A binder for this site on 4a-hydroxytetrahydrobiopterin dehydratase from Nitrosomonadaceae has to satisfy two kinds of chemistry at close quarters. Greasy and aromatic side chains from a helix and its neighbouring strands lie beside charges of both signs, and covering the former risks cutting the latter off from water. The binder is a nanobody, numbered sequentially along its chain rather than by an antibody scheme. All structures and binding effects described here are computed predictions, not measurements.

The target sequence: MDENAEQLWICKDHPPSLFRRFQFDGYNSLRIFLDRLADLSKETEYYPDISFGLNYANITVYASNEKVLSEDDKAFAQRVDELIDPT

The starting nanobody: QVQLQESGGGLVQAGSSLRLACAATGSIFNLLAMGWYRQAPGKQRGMVAIIMISGATFYADSVKGRFTISRDNAKNTVYLQMNSLKPEDTATYYCHAMIADSADDDDDVTPYWGQGTQVTVSS

Backbone model:
Amino acid sequence: MDENAEQLWICKDHPPSLFRRFQFDGYNSLRIFLDRLADLSKETEYYPDISFGLNYANITVYASNEKVLSEDDKAFAQRVDELIDPT
Amino acid sequence: QVQLQESGGGLVQAGSSLRLACAATGSIFNLLAMGWYRQAPGKQRGMVAIIMISGATFYADSVKGRFTISRDNAKNTVYLQMNSLKPEDTATYYCHAMIADSADDDDDVTPYWGQGTQVTVSS
């Protein structure tokens, strides 16, 4: 079962942000995701808030203008979603 | 068993620098990821910086450009160089590590947390 297919980004207030928890089968899958996220962050100069355990990662994308989520903020979240797609 | 030992915290004035260290000791096959989190009173614990075994790094936006995470693989130690400290950096800083104690990546990866070290930045 792909639990990530059933999770969506949650829009939060104070501060405005998008939150998503990603689930993995184990640390190997999580590590690959985090390495790809690091590459994405380096490419985009955008660093989300991250916490993780053995088989999960909590990703928070804060509004870059600190007031309202922009299209660039949402586009970054979409790119994070694409990191879990099989290739 | 594995222990994480933090050091380097203290009380400093704004604009000062500190260097935190976190040494992992015990039964360690591989140190897969290490990082620093911080928690101020009444706040949730948040990421400061993470370094992966690959060398990939993450930083919180609030510390990017001021803090640098690095590791010494031979000593299983991670460092956090904190420059241009601000009062809002005041928090308890916790070391976090994902550690393998055998070659079987799926079965023997365990998260560890340090006891925390206080950093206080006065204005």

At the outset, the binder's CDR2 lies against the target's helix around Leu34, while CDR3 covers the target's Tyr27, Phe52 and Leu54. Each round makes swaps in the incumbent, the best binder so far, and is judged against it.

The first round is Met52Ile/Ile53Val. The binder's Met52 rests on the target's Arg31 and Leu34, and its Ile53 just grazes that arginine. The variant ranks lower, and the starting design stays. No reliable pose emerges, though a branched isoleucine may fit poorly where flexible methionine lay.

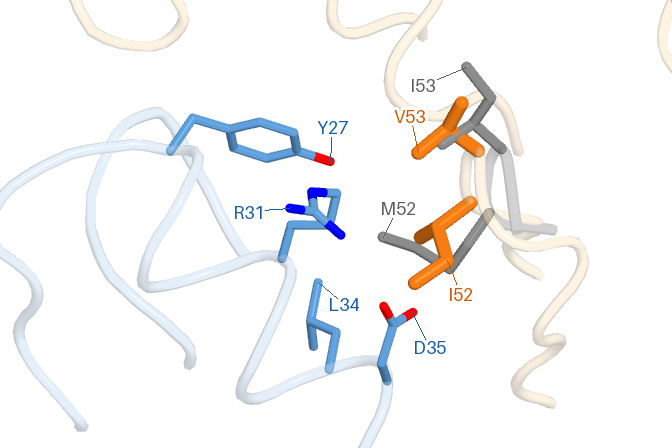
Met52Ile/Ile53Val near the target's Tyr27, Arg31, Leu34 and Asp35, with old side chains gray, new ones orange and target residues blue. Here and below, any dashes link polar atoms that lie close in one sampled model; the text follows the consensus of the predictions, so the two can differ.

Met52Phe/Ile53Leu changes the same two residues facing the target's Arg31 and Leu34. This pair also ranks lower, with its placement uncertain. Both positions remain greasy, so hydrophobicity alone seems insufficient here.

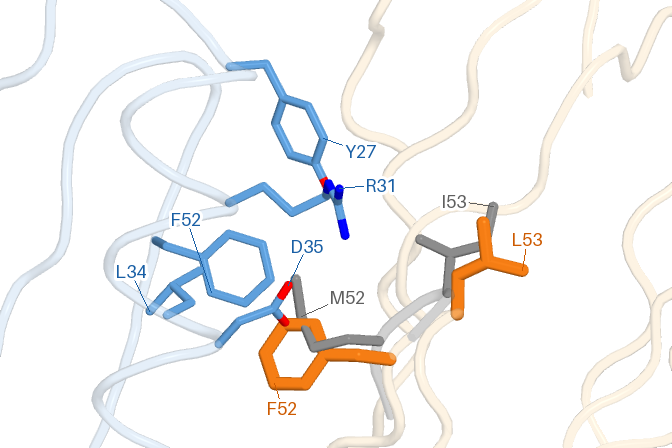
Met52Phe/Ile53Leu beside the target's Arg31, Leu34, Asp35 and Phe52.

In Ala33Ile/Met98Val, the outgoing alanine touches the target's Phe52, and the methionine spans its Tyr27, Phe52, Gly53 and Leu54. The result is a lower rank and no dependable model of the complex. Isoleucine may crowd the site, or valine may leave a gap without offering anything in return.

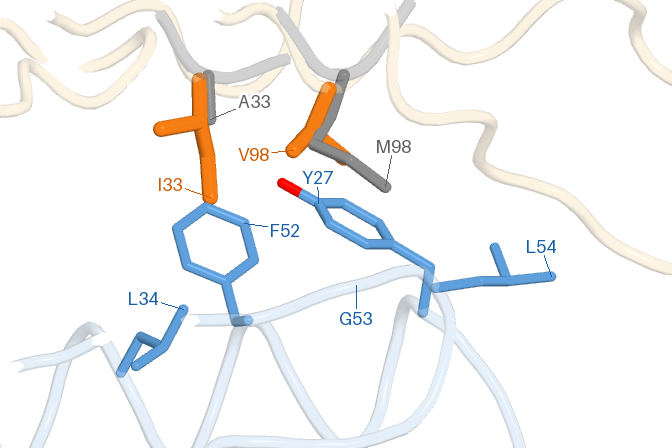
Ala33Ile/Met98Val laid onto the earlier pose, with the target's Tyr27, Phe52, Gly53 and Leu54.

Ile53Asp/Met98Asp puts acids in place of the isoleucine grazing the target's Arg31 and the methionine spread between its Tyr27 and Leu54. It ranks far higher and becomes the incumbent, carrying both swaps forward. The binder's Asp53 forms a salt bridge with the target's Arg31, while Asp98 lies against the target's Tyr27 and hydrogen bonds to it. Elsewhere, the binder's Pro111 gains contact with the target's Leu54, and its Met47 leaves the target's Asp49. Specific polar pairings plausibly outweigh the lost methionine packing, although neither swap can be credited alone.

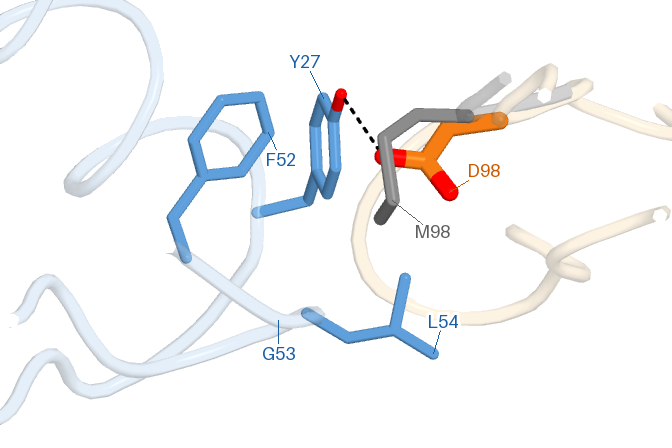
Met98Asp among the target's Tyr27, Phe52, Gly53 and Leu54.

Next comes Met52Asp/Ser54Tyr. The binder's Met52 now sits on the target's Leu34, and Ser54 hydrogen bonds to the target's Asp35. The design ranks far lower and cannot be placed with confidence. An acid would be an awkward neighbour for that leucine and aspartate, and tyrosine is probably too long to reproduce the serine's bond.

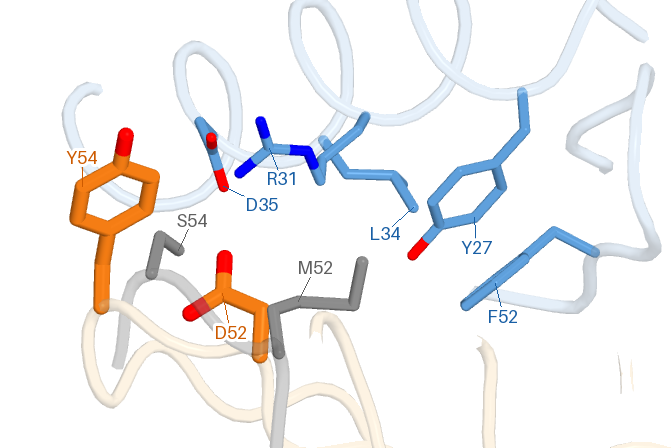
Met52Asp/Ser54Tyr near the target's Arg31, Leu34 and Asp35.

Ala56Lys/Pro111Asp replaces an alanine that brushes the target's Asp35 and Ala38, and the proline on its Leu54. The incumbent holds, as the variant ranks far lower. Lys56 packs against both of the alanine's neighbours and makes a salt bridge to the target's Asp39, but Asp111 hardly reaches the leucine. The proline swap is the likelier liability, since it gives up both a nonpolar contact and a backbone restraint.

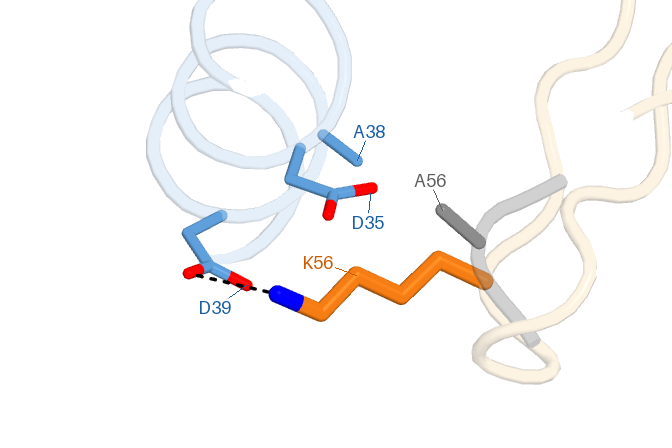
Ala56Lys with the target's Asp35, Ala38 and Asp39.

With Met52Leu/Asp98Val, the binder exchanges its methionine on the target's Leu34 and its hydrogen-bonding partner for the target's Tyr27. A far lower rank follows. Leu52 keeps the leucine contact, but Val98 settles on the target's Phe52 instead of the tyrosine. The pose shifts, bringing the binder's Ala33 onto the target's Phe52 and the two chains' Ile50 residues together, while the binder's Asp106 leaves the target's Asn28. The added nonpolar contacts apparently do not make up for what is lost.

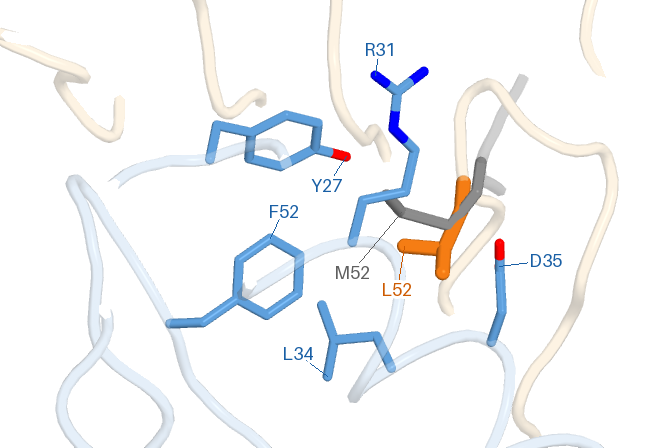
Met52Leu beside the target's Arg31, Leu34, Asp35 and Phe52.

Asp106Glu/Val109Ile lengthens two CDR3 side chains. The aspartate lies against the target's Asn28 and hydrogen bonds to its backbone, and the valine rests on the target's Tyr27. Small as these swaps are, the pair ranks far lower. Ile109 reaches the target's Leu54 as well as the tyrosine, but Glu106 only skims the target's Tyr27 and Asn28. The extra methylene may put the acid out of register with the backbone.

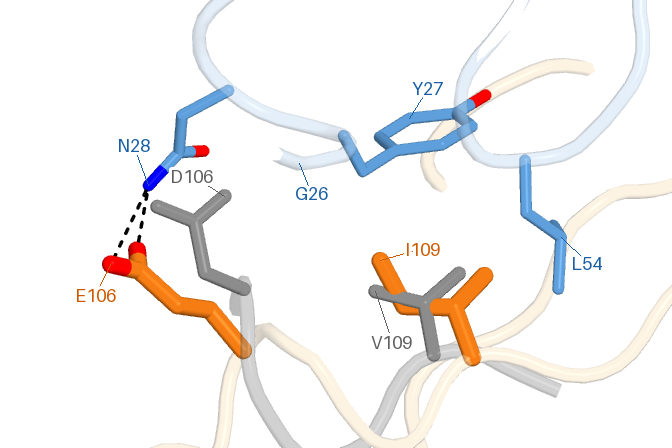
Asp106Glu/Val109Ile near the target's Tyr27, Asn28 and Leu54.

Ser54Asn/Phe58Ser alters the serine bonded to the target's Asp35 and the phenylalanine covering its Leu34, Leu37, Ala38 and Ile50. It ranks far lower, without a trustworthy pose. Serine would leave that hydrophobic patch mostly bare, and asparagine may also disturb the hydrogen bond.

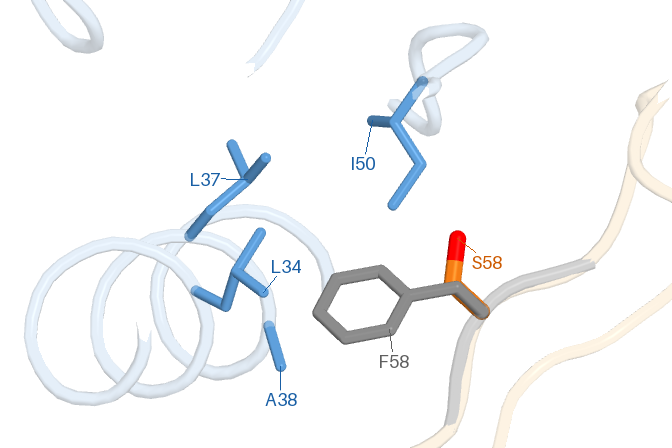
Phe58Ser laid onto the earlier pose, facing the target's Leu34, Leu37, Ala38 and Ile50.

The following round, Asp53Leu/Phe58Leu, puts leucine in place of both the acid paired with the target's Arg31 and the ring on the hydrophobic patch. The variant ranks far lower, and its binding mode is unresolved. Leucine could still cover a greasy surface but cannot form a salt bridge, so suspicion falls mainly on position 53.

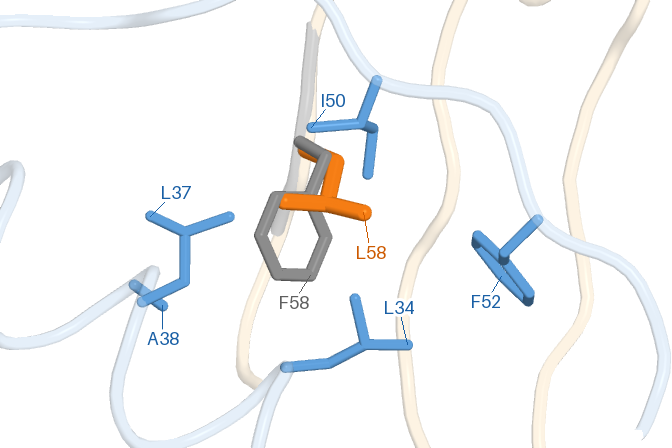
Phe58Leu laid onto the earlier pose, with the target's Leu34, Leu37, Ala38 and Ile50.

Leu32Val/Asp106Trp shortens a CDR1 leucine lying on the target's Tyr27 and Arg31, and replaces the aspartate at its Asn28. This combination ranks far lower. Val32 retains only the tyrosine, while Trp106 leans on the arginine and makes no bond to the asparagine's backbone. A large ring seems a poor substitute for that short polar link, though the valine may share the blame.

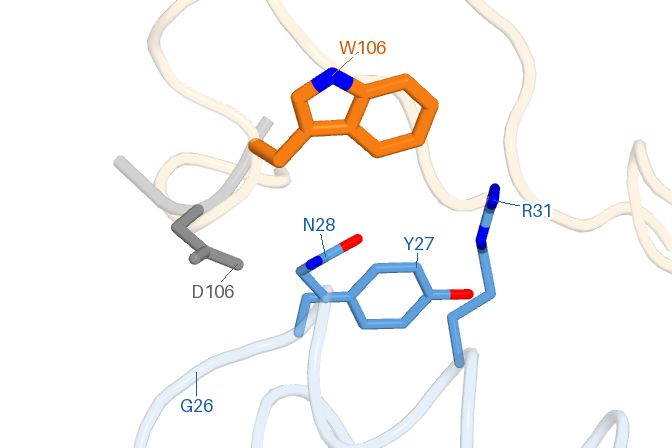
Asp106Trp near the target's Tyr27, Asn28 and Arg31.

In Asp53Pro/Val109Ile, the residues replaced are the binder's partner for the target's Arg31 and the valine on its Tyr27. Again the rank is far lower, and no credible pose is found. Proline removes the charge and constrains the CDR2 backbone, either of which could matter.

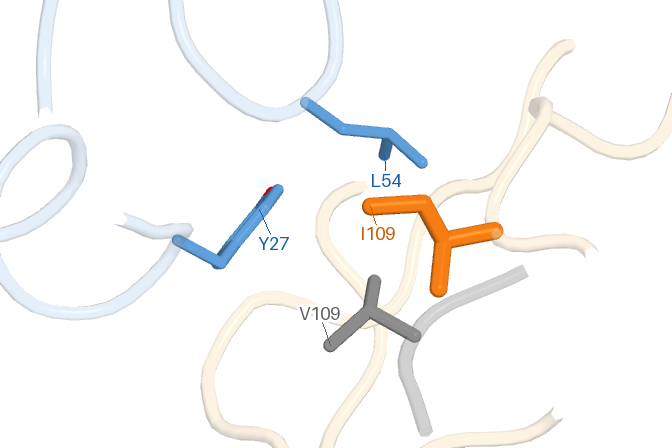
Val109Ile laid onto the earlier pose, beside the target's Tyr27 and Leu54.

Ala33Asn/Phe58Met changes an alanine now only just in reach of the target's Tyr27, along with the phenylalanine over its Leu34, Leu37, Ala38 and Ile50. The pair ranks far lower and has no well-defined placement. Methionine preserves nonpolar character, so a larger polar group at position 33 may be the problem, but there are no contacts to confirm it.

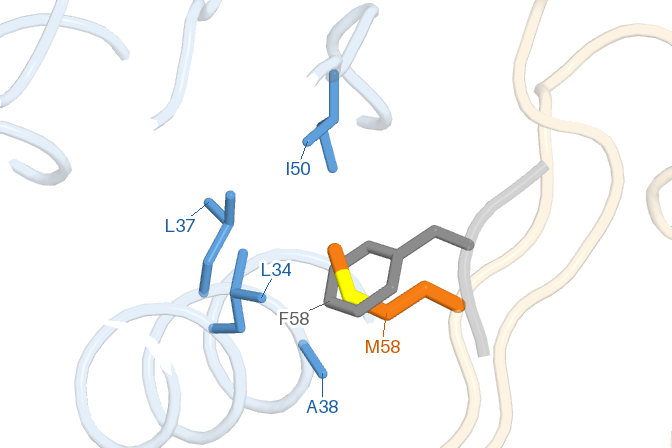
Phe58Met with the target's Leu34, Leu37, Ala38 and Ile50.

Leu32Val/Ser54Gln revisits the leucine on the target's Tyr27 and Arg31 and the serine bonded to its Asp35. It ranks far lower than the incumbent. Val32 keeps both contacts this time, whereas Gln54 merely brushes the target's Arg31 and Asp35. The binder's Asp107 also takes over from Asp106 at the target's Asn28. The missing hydrogen bond suggests that position 54 suits a short donor.

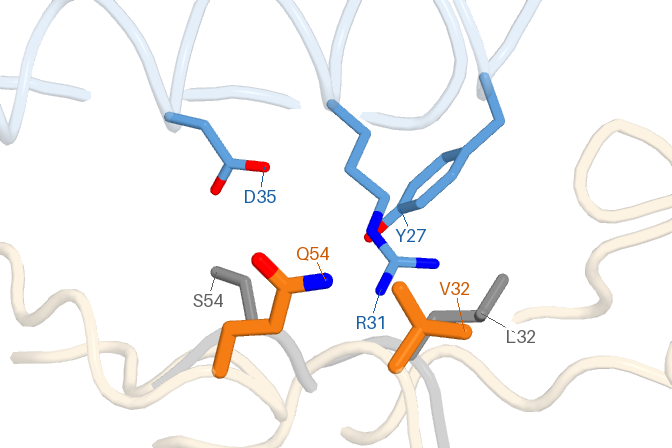
Leu32Val/Ser54Gln near the target's Tyr27, Arg31 and Asp35.

Ala56Lys/Phe58Leu combines two swaps seen separately, at the alanine near the target's Asp35 and Ala38 and the phenylalanine on the hydrophobic patch. Together they rank higher, and both pass into the new incumbent. Lys56 lies along the target's Asp35 and Asp39, forming a salt bridge with the latter, and Leu58 still covers the target's Leu34, Leu37, Ala38 and Ile50. The added charge pair is a plausible source of the gain, though it is not isolated. The result also suggests that their earlier partners, Pro111Asp and Asp53Leu, drove those losses.

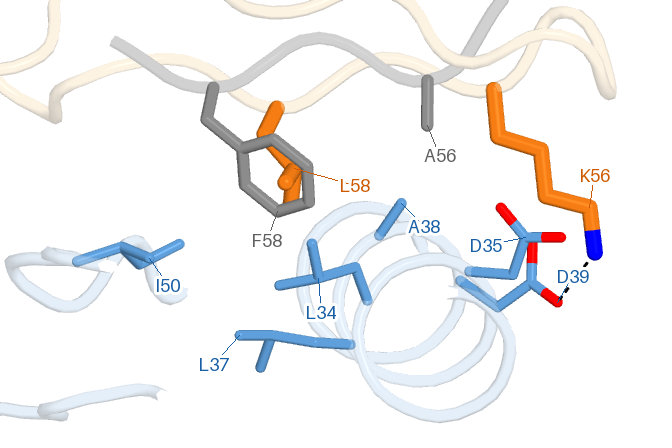
Ala56Lys/Phe58Leu against the target's Leu34, Asp35, Leu37, Ala38, Asp39 and Ile50.

Ala33Tyr/Asp106Glu enlarges the alanine near the target's Tyr27 and the aspartate resting on its Asn28. The variant ranks far lower. Tyr33 packs against the target's Arg31, Leu34 and Phe52 and hydrogen bonds to the arginine's backbone, and the binder's Asp107 gains contact with the target's Gly26 and a bond to its Tyr27 backbone. Glu106, however, scarcely meets the asparagine. Crowding or a displaced CDR3 could be responsible, but the contacts do not explain so large a drop.

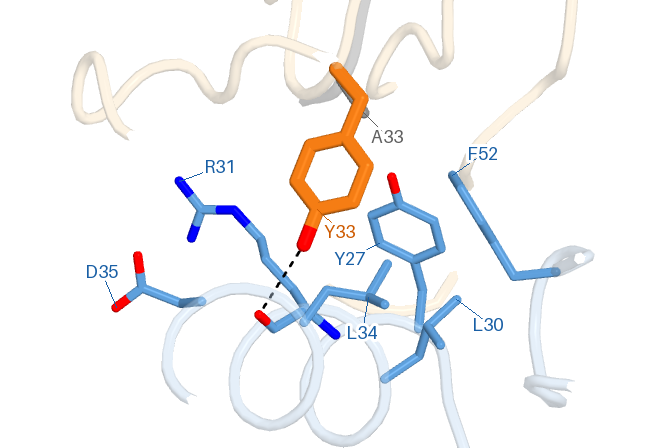
Ala33Tyr among the target's Tyr27, Arg31, Leu34 and Phe52.

Lys56Arg/Leu58Arg places arginines where lysine pairs with the target's Asp39 and leucine covers the hydrophobic patch. The design ranks far lower, with no convincing docked position. Arg56 preserves the positive charge, so the likelier cost is forcing a charged Arg58 onto nonpolar side chains.

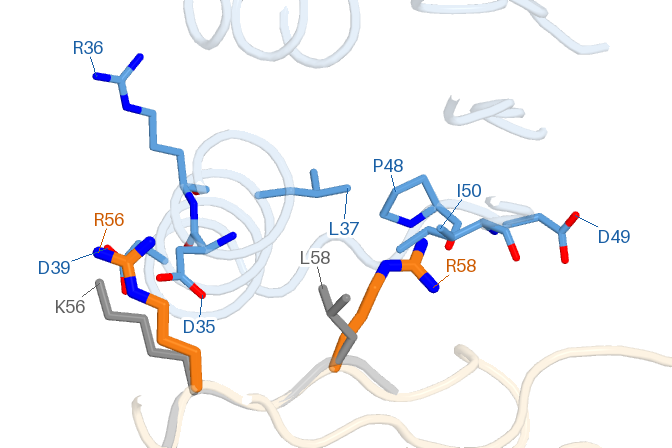
Lys56Arg/Leu58Arg laid onto the earlier pose, near the target's Asp35, Leu37, Asp39 and Ile50.

Met52Asn/Val109Ala shortens the methionine, now against the target's Leu34 and Asp35, and the valine on its Tyr27. It ranks far lower, and the model settles on no firm pose. Both swaps remove nonpolar surface, probably weakening packing on two parts of the site.

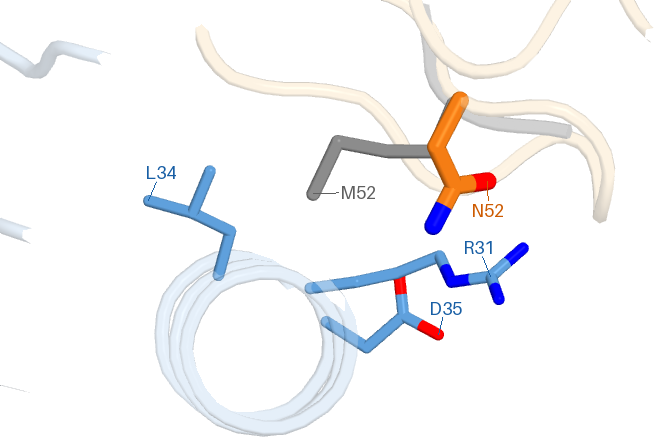
Met52Asn laid onto the earlier pose, beside the target's Arg31, Leu34 and Asp35.

The best design overall is Ile53Asp/Ala56Lys/Phe58Leu/Met98Asp, which ranks far higher than the start and has a confidently predicted interface.

Its sequence: QVQLQESGGGLVQAGSSLRLACAATGSIFNLLAMGWYRQAPGKQRGMVAIIMDSGKTLYADSVKGRFTISRDNAKNTVYLQMNSLKPEDTATYYCHADIADSADDDDDVTPYWGQGTQVTVSS

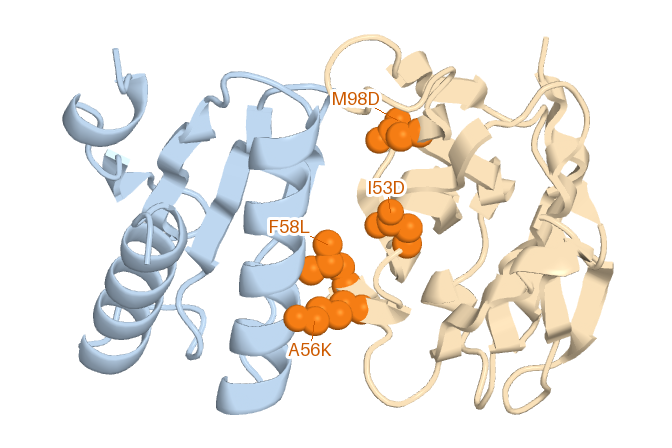
The final complex, with the target pale blue, the binder pale orange and side chains that differ from the start as orange spheres.

The predictions favor a binder that covers this target's hydrophobic patch and pairs with the polar groups around it. In CDR2, that means an acid at 53 for the target's Arg31, a small hydrogen-bond donor at 54 for its Asp35, and lysine at 56 for its Asp39. Position 58 needs a nonpolar side chain, with leucine sufficient, over the target's Leu34, Leu37, Ala38 and Ile50. Methionine is the best-supported choice at 52, since every variant replacing it ranks lower.

In CDR3, the favored residues are aspartate at 98 to hydrogen bond with the target's Tyr27, aspartate at 106 beside its Asn28, and proline at 111 on its Leu54. The binder's Leu32 and Val109 complete the packing around that tyrosine.

The predictions argue against enlarging the binder's Ala33, Ser54 or Asp106, putting polar or charged groups at 58, and trading the acids at 53 and 98 for nonpolar residues. Because all swaps come in pairs, these preferences are inferred rather than isolated, and extra contacts alone are no guarantee of a higher rank.